The target is a pectate lyase from Chitinophaga sp. CF418, or possibly one domain of it: MGDGSQAEDQKPIFRLENGAVLKNVKIGAPGCDGVHVYGNATLENVQWPDVGEDAMTLKSKGTVTLTNCVAQKAYDKILQINADGTIILNNFKATTFGKVLRTNGSGQYAVTVTINGGTFSGGTNIVCTESVNLRVRYRNITTSSVTKLWEVPNSSQVSTY

The starting design is a 63-residue minibinder: MKLFFNLNGVILEGDEAVTEVSAKKKAEIEVIPHKDYDLVKVEKKFIDGIYHYNFHLKKKEKQ

The predicted pose of the binder on its target:
């Protein structure tokens, strides 16, 4: 059924599609969703000093790479995942957050999350998902004051590499 | 391919700024300028198979 994007009428600060690269931007947009990605995108040195709701939302299947990005003060979540995909975090810094990455609770999204370096301090979860089809692999992370790093159905969904 | 940039959501400092985006495909770009800055130039370059879009902003003078 056509139960998709037409119900999403809020405009993002940035809409990225099909391999676009956004870099060297500091985003502080009260009242709007942050970055919406349809398909593939790369975010490099993007900073959200006060996220509020969502810093980035994956709207359609794709691969999103975030390199040297910083997100702070996310009441709920930083990265909202509403589609199957691949999320790659390289040297990601998150402070004062609910969840760094959260999948939409209505689906069993097939998502691969790779964390290659990062600092995560002051939050509830790095990854929170109800999907048994999501996989996390991580290395070279530093954490402090994070209640439960991986809120996932089965601990076997998370590994180091 | 369609890109949308609401530059009012960007934190800018100083008298001049540049916002950069690139893509492998030519894009339709809609831009809403920052309320405190004039969008004085949009550079479009195609280099080595990559389309580069640079949005040059200059802080508005007081009225």

The site runs from K11 to A29 of the target, through short strands and loops, and includes nearby P49. The binder's first strand lies along target I13 to E17, the following loop meets target K26 to G28, and its second strand forms a backbone hydrogen bond with target V21. Each candidate is made from the best design so far, the incumbent, and compared with it. All structures and binding outcomes here are computed, and none has been tested by experiment.

## Candidate 1: G9M and E20S

The binder bearing G9M and E20S is predicted to engage the target less tightly than the incumbent does. Loop residue G9 bonds through its backbone to target G28, while E20, on the second strand, only grazes target V21 to N24. The variant has no reliable placement. Glycine may permit a loop shape that methionine resists, but either substitution could be responsible. The starting design stays.

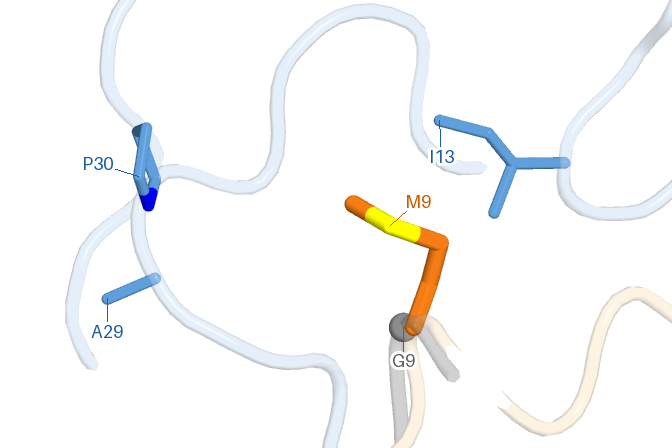
Binder G9M near target I13, A29 and P30, with the old side chain gray, the new one orange and target residues blue. These views use one predicted model apiece and draw its polar contacts as dashes; only those that persist from model to model count as bonds in the text.

## Candidate 2: K2R and T19I

K2R and T19I render the binder more potent at binding the target in the prediction. R2 keeps the hydrogen bond to the backbone that links this position with target E17, although it brings positive charge near target R15. On the second strand, T19 hardly reaches target V25, whereas I19 rests against it. That hydrophobic contact is a plausible source of the gain, though the substitutions are not separated. Both carry forward.

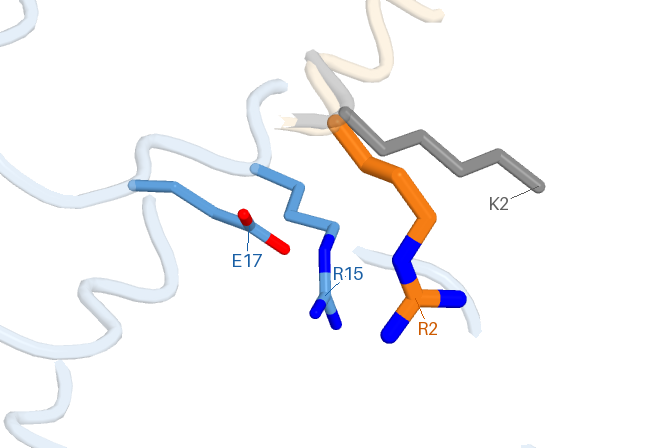
Binder K2R with target R15 and E17.

## Candidate 3: L3T

All told, the L3T variant is predicted to bind the target far more weakly. L3, on the first strand, lies against target L16, and with threonine there the binder finds no dependable pose. A shorter, more polar side chain probably suits these hydrophobic surroundings poorly. L3 stays.

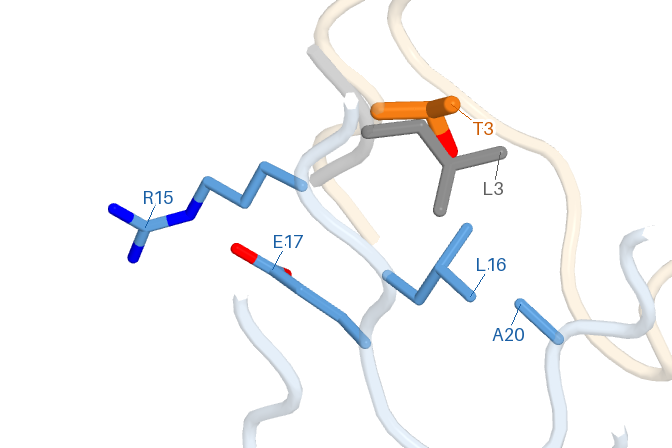
Binder L3T with target R15, L16, E17 and A20.

## Candidate 4: R2L and F4W

The modelled grip of the R2L and F4W variant loosens sharply. In the incumbent, R2 bonds to target E17, and F4 lies against target K11, P12 and R15 while pairing with the backbone of R15. The variant cannot be placed with confidence. Tryptophan may be too bulky, or leucine ill-suited to charged neighbours. Neither is kept.

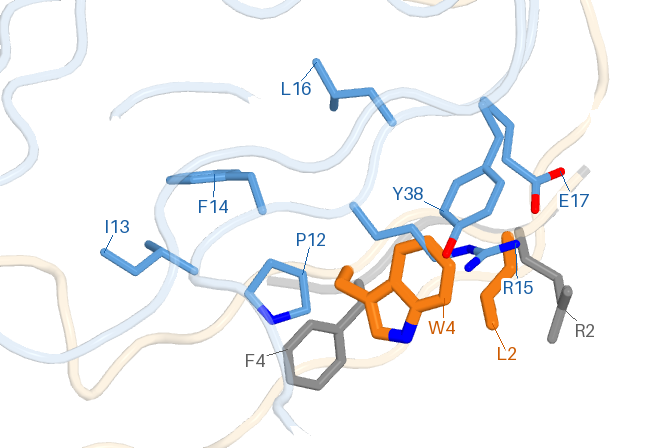
Binder F4W and R2L, laid onto the incumbent's pose, near target P12 to E17 and Y38.

## Candidate 5: F4Y and I19Y

Together, F4Y and I19Y weaken predicted binding. Y4 retains phenylalanine's contacts with target K11, P12 and R15, including the backbone bond, and Y19 still touches target V25. The contacts therefore do not explain the decline: keeping the same neighbours does not guarantee an equally good fit. The incumbent stands.

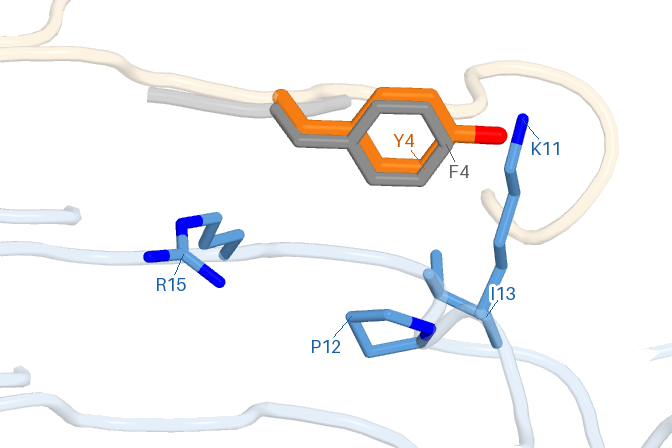
Binder F4Y with target K11, P12, I13 and R15.

## Candidate 6: N6D and I11K

The binder bearing N6D and I11K is expected to hold the target less tightly than the incumbent. N6, on the first strand, touches target I13 and pairs with its backbone. Loop residue I11 bonds to the backbone of target K26 and nestles among K26, I27, G28 and P49. No trustworthy pose emerges for the variant. Both substitutions put charge against largely nonpolar surface, which may be the cost, and both are dropped.

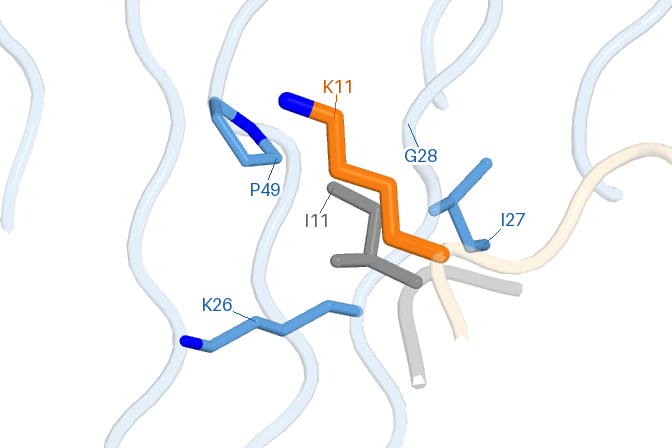
Binder I11K with target K26, I27, G28 and P49.

## Candidate 7: L3K and V10E

L3K and V10E leave the binder much less potent at binding, as modelled. L3 meets target L16, and loop residue V10 meets target F14, while the variant's position is unresolved. Covering a charged group with hydrophobic residues strips away its water without supplying a partner, a penalty that could apply at either position. The incumbent is retained.

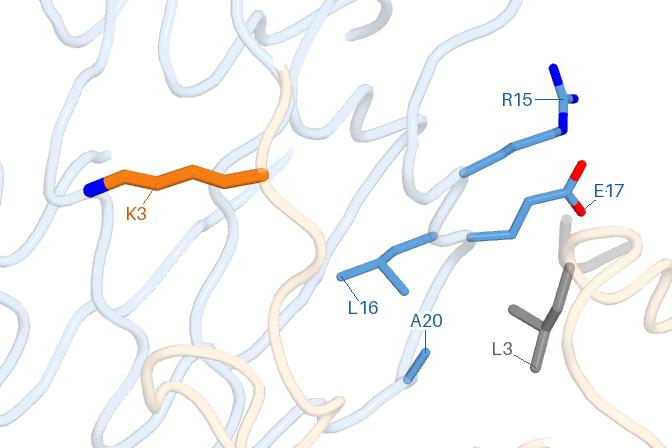
Binder L3K, laid onto the incumbent's pose, with target R15, L16, E17 and A20.

## Candidate 8: I11Q

On balance, the I11Q variant is predicted to bind more weakly. Q11 preserves the backbone bond to target K26 and still touches K26 and G28, but it loses target I27 and P49. Binder F4 also slips away from target K11. This lone substitution suggests that isoleucine's branched hydrocarbon fits the I27 and P49 patch better than a polar side chain, in keeping with the earlier lysine variant. I11 stays.

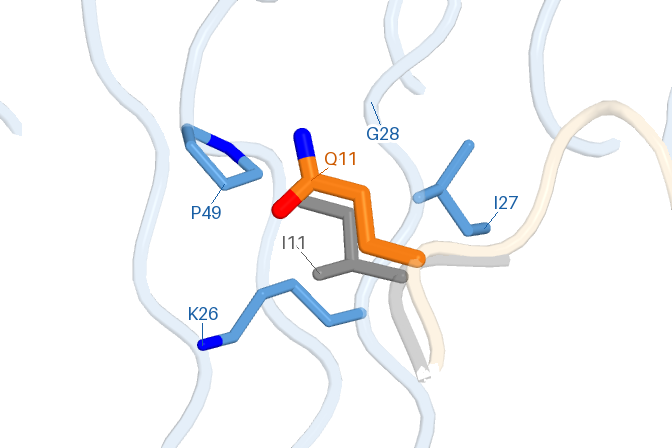
Binder I11Q with target K26, I27, G28 and P49.

## Candidate 9: S22P

The computed grip of the S22P variant loosens greatly. S22 ties the second strand to target V21 through a backbone hydrogen bond, and the proline variant has no credible pose. Proline lacks an amide hydrogen and restricts the backbone, so it probably disrupts this strand pairing. Serine remains.

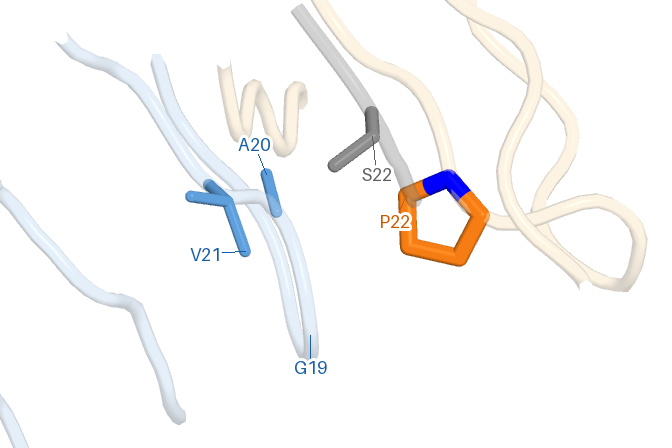
Binder S22P, laid onto the incumbent's pose, with target G19, A20 and V21.

## Candidate 10: R2W, N6Y and V21A

R2W, N6Y and V21A greatly weaken predicted binding. Large rings replace the residues that bond to target E17 and I13, while binder V21, which only skims target V21 and L22, shrinks. The complex is too uncertain to read new contacts from. Crowding along the first strand is one possibility, but no substitution can be singled out, and none is kept.

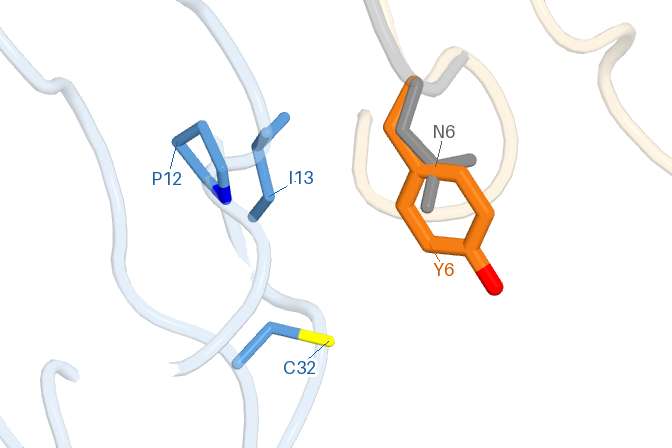
Binder N6Y with target P12, I13 and C32.

## Candidate 11: N8D and A23R

The binder bearing N8D and A23R is predicted to engage the target more tightly than the incumbent does. Loop position 8 makes no lasting contact as either residue. On the second strand, A23 just brushes target G19 and A20, whereas the longer R23 lies against N18 and A20. Binder M1 also gains a hydrogen bond involving the backbone with target E17, and binder L3 now touches E17. Fuller coverage of this turn may explain the gain, though an indirect effect of D8 is possible. This becomes the incumbent.

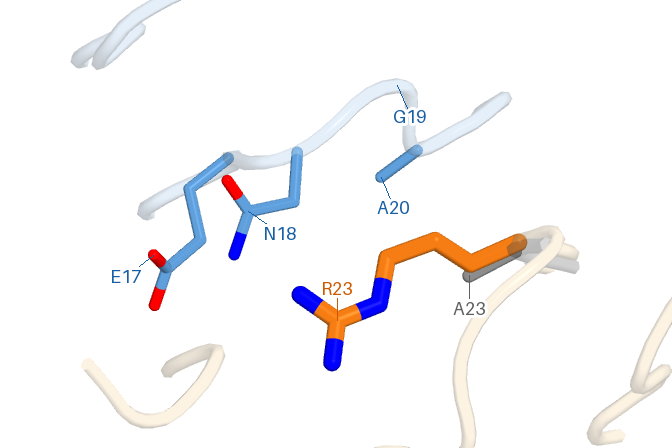
Binder A23R with target E17, N18, G19 and A20.

## Candidate 12: F4L, G9N and R23S

F4L, G9N and R23S render the binder far less potent at binding in the prediction. They remove the ring beside target P12 and R15, the glycine bonded to target G28, and the long side chain over target N18 and A20. The variant settles into no clear pose, and with separate regions altered at once, the cause stays open. All three are discarded.

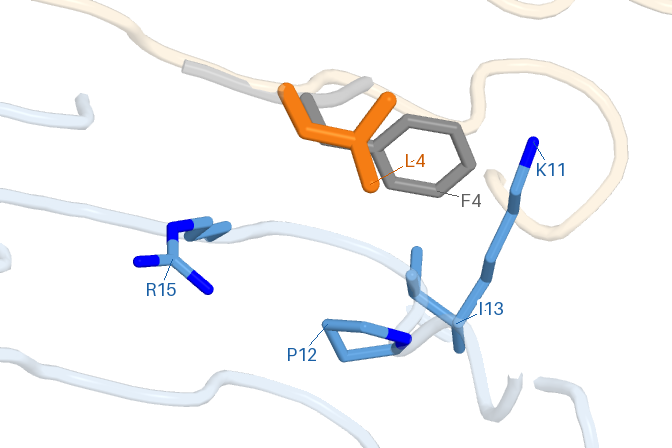
Binder F4L with target K11, P12, I13 and R15.

## Candidate 13: N6G

Overall, the N6G variant is expected to bind far more weakly. N6 has both a close contact and a backbone bond with target I13, and the variant cannot be docked reliably. Glycine could in principle make the same bond, but it has no side chain and tends to destabilize strands. The aspartate and tyrosine variants also fared poorly, though with other substitutions, so asparagine's particular size and polarity may matter. N6 stays.

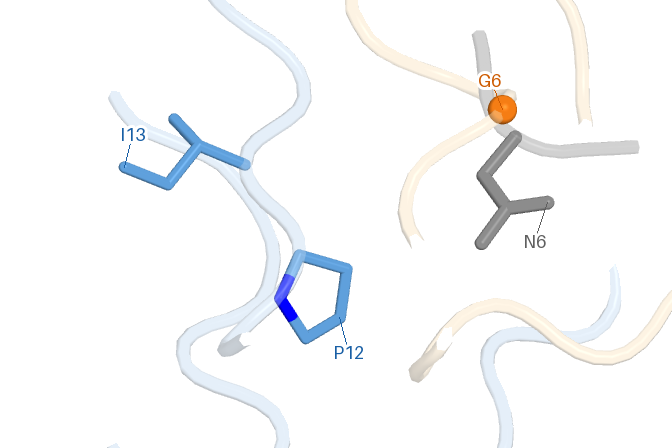
Binder N6G with target P12 and I13.

## Candidate 14: F5L and V10K

The predicted grip of the F5L and V10K variant loosens markedly. F5, on the first strand, and V10, in the loop, both lean on target F14, and the variant has no well-defined placement. Leucine preserves hydrophobic character whereas lysine adds charge, making V10K the likelier cause on chemical grounds. The incumbent is unchanged.

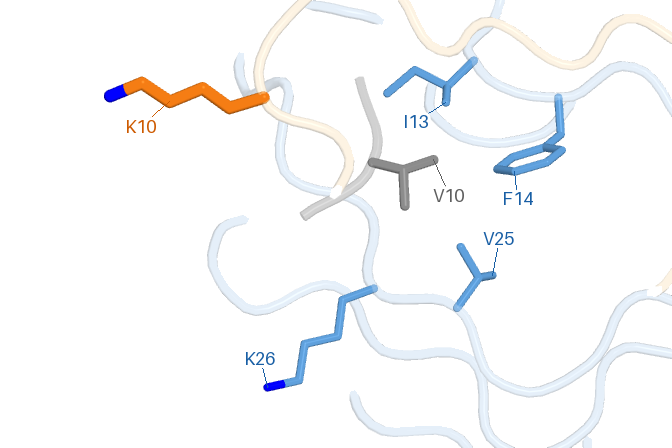
Binder V10K, laid onto the incumbent's pose, with target I13, F14, V25 and K26.

## Candidate 15: F4L and S22I

F4L and S22I severely weaken modelled binding. Both positions pair with the target's backbone, F4 at R15 and S22 at V21, and the variant yields no convincing complex. F4L has now appeared in two much weaker candidates, hinting that the flat ring suits target P12 and R15, although it has not been changed alone. Neither substitution is kept.

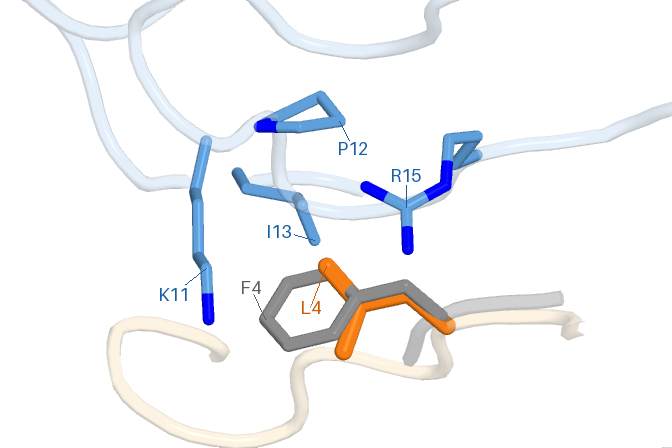
Binder F4L, laid onto the incumbent's pose, with target K11, P12, I13 and R15.

## Candidate 16: M1Q

The binder bearing M1Q is predicted to engage the target far less tightly than the incumbent does. At this stage the terminal M1 rests against target R15 and Y38 and bonds to E17. With glutamine, the pose becomes uncertain. Those contacts might be disturbed, but they offer no firm explanation for so large an effect. M1 stays.

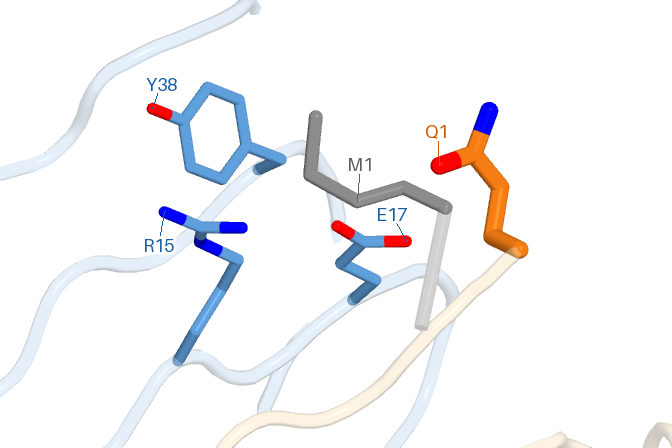
Binder M1Q with target R15, E17 and Y38.

## Candidate 17: F5L

F5L makes the binder more potent at binding the target, as computed. L5 keeps the contact with target F14, and binder F4 gains target I13 while losing K11. Hydrogen bonds from binder M1 to target E17 and from binder E20 to target K23 disappear, so the contacts alone do not explain the gain. The smaller leucine may let the strand seat better. F5L carries forward, and its result points to V10K as the trouble in candidate 14.

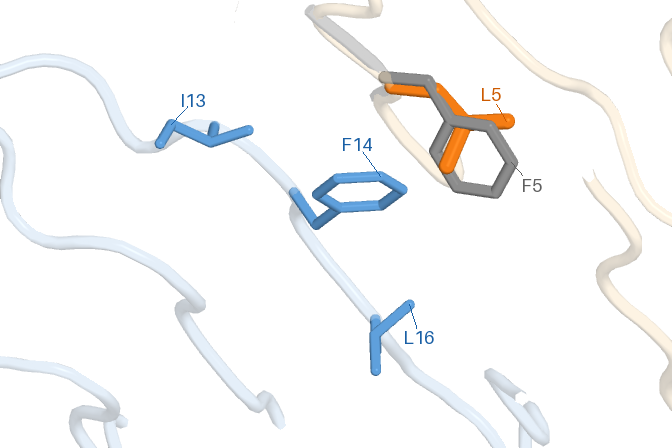
Binder F5L with target I13, F14 and L16.

## Candidate 18: M1N, V21I and R23A

All told, the M1N, V21I and R23A variant is predicted to bind more strongly. Binder V21 hardly touches the target, but I21 sits against target F14 and L22. Binder R2 also gains contact with target R15 and regains its bond to E17.

There are losses too. N1 leaves target R15 and Y38 and only brushes E17 and N18. A23 gives up arginine's contacts with target N18 and A20, and the salt bridge it has by now formed with E17. Binder L3 parts from target L16 and E17. The added hydrophobic contact of I21 plausibly outweighs these, though it is not isolated. All three substitutions are kept.

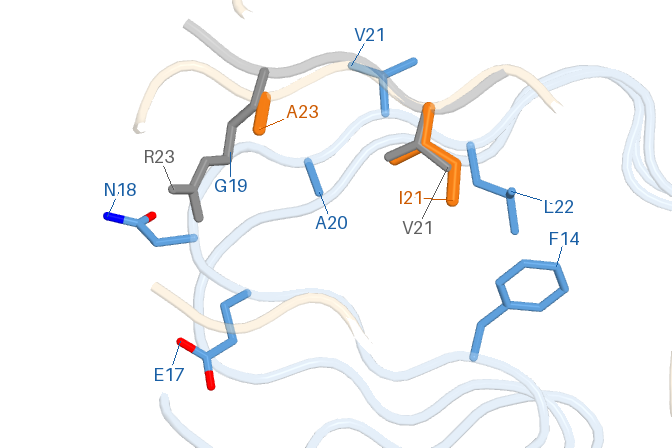
Binder R23A and V21I with target F14 and E17 to L22.

## The resulting design

The best design overall is candidate 18: NRLFLNLDGVILEGDEAVIEISAKKKAEIEVIPHKDYDLVKVEKKFIDGIYHYNFHLKKKEKQ

It differs from the start by M1N, K2R, F5L, N8D, T19I and V21I, with position 23 back at alanine. Its interface is modelled with confidence, and its predicted binding is far better than the starting design's.

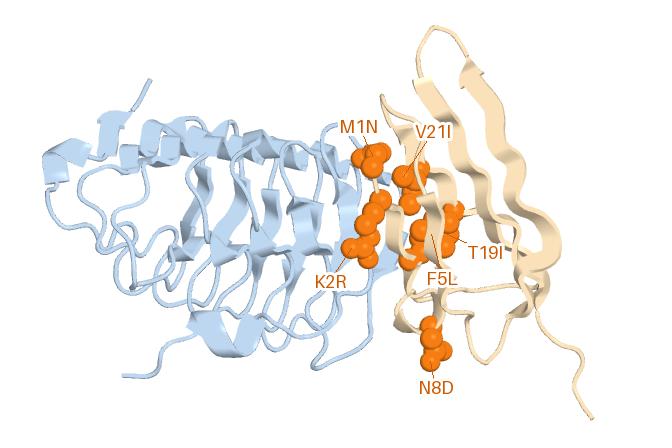
The whole final complex, with the target pale blue, the binder pale orange and side chains that differ from the start as orange spheres.

## What this target wants

The predictions favor a binder that pairs with the target's backbone: binder F4 with R15, N6 with I13, G9 with G28, I11 with K26, and S22 with V21. Around that framework, they favor aliphatic side chains on the hydrophobic patches. Binder L5, V10 and I21 gather around target F14, with I21 also reaching L22. Binder I19 covers target V25, and I11 meets target I27 and P49.

Along the first strand, the preferred residues are arginine at position 2, beside target R15 and E17, phenylalanine at 4, against target P12 and R15, and asparagine at 6. Leucine at 3 is also worth keeping, even though its contact with target L16 fades in the final model. Position 23 can do without a salt bridge, and position 1 follows no simple rule, since glutamine fares badly while asparagine appears in the best design.

The clearest things to avoid, each tested alone, are threonine at binder position 3, glycine at 6, glutamine at 1 or 11, and proline at 22. Combined substitutions also argue, less directly, against charge at 3, 6, 10 or 11, against replacing F4 or G9, and against larger aromatic rings at 2, 6 or 19.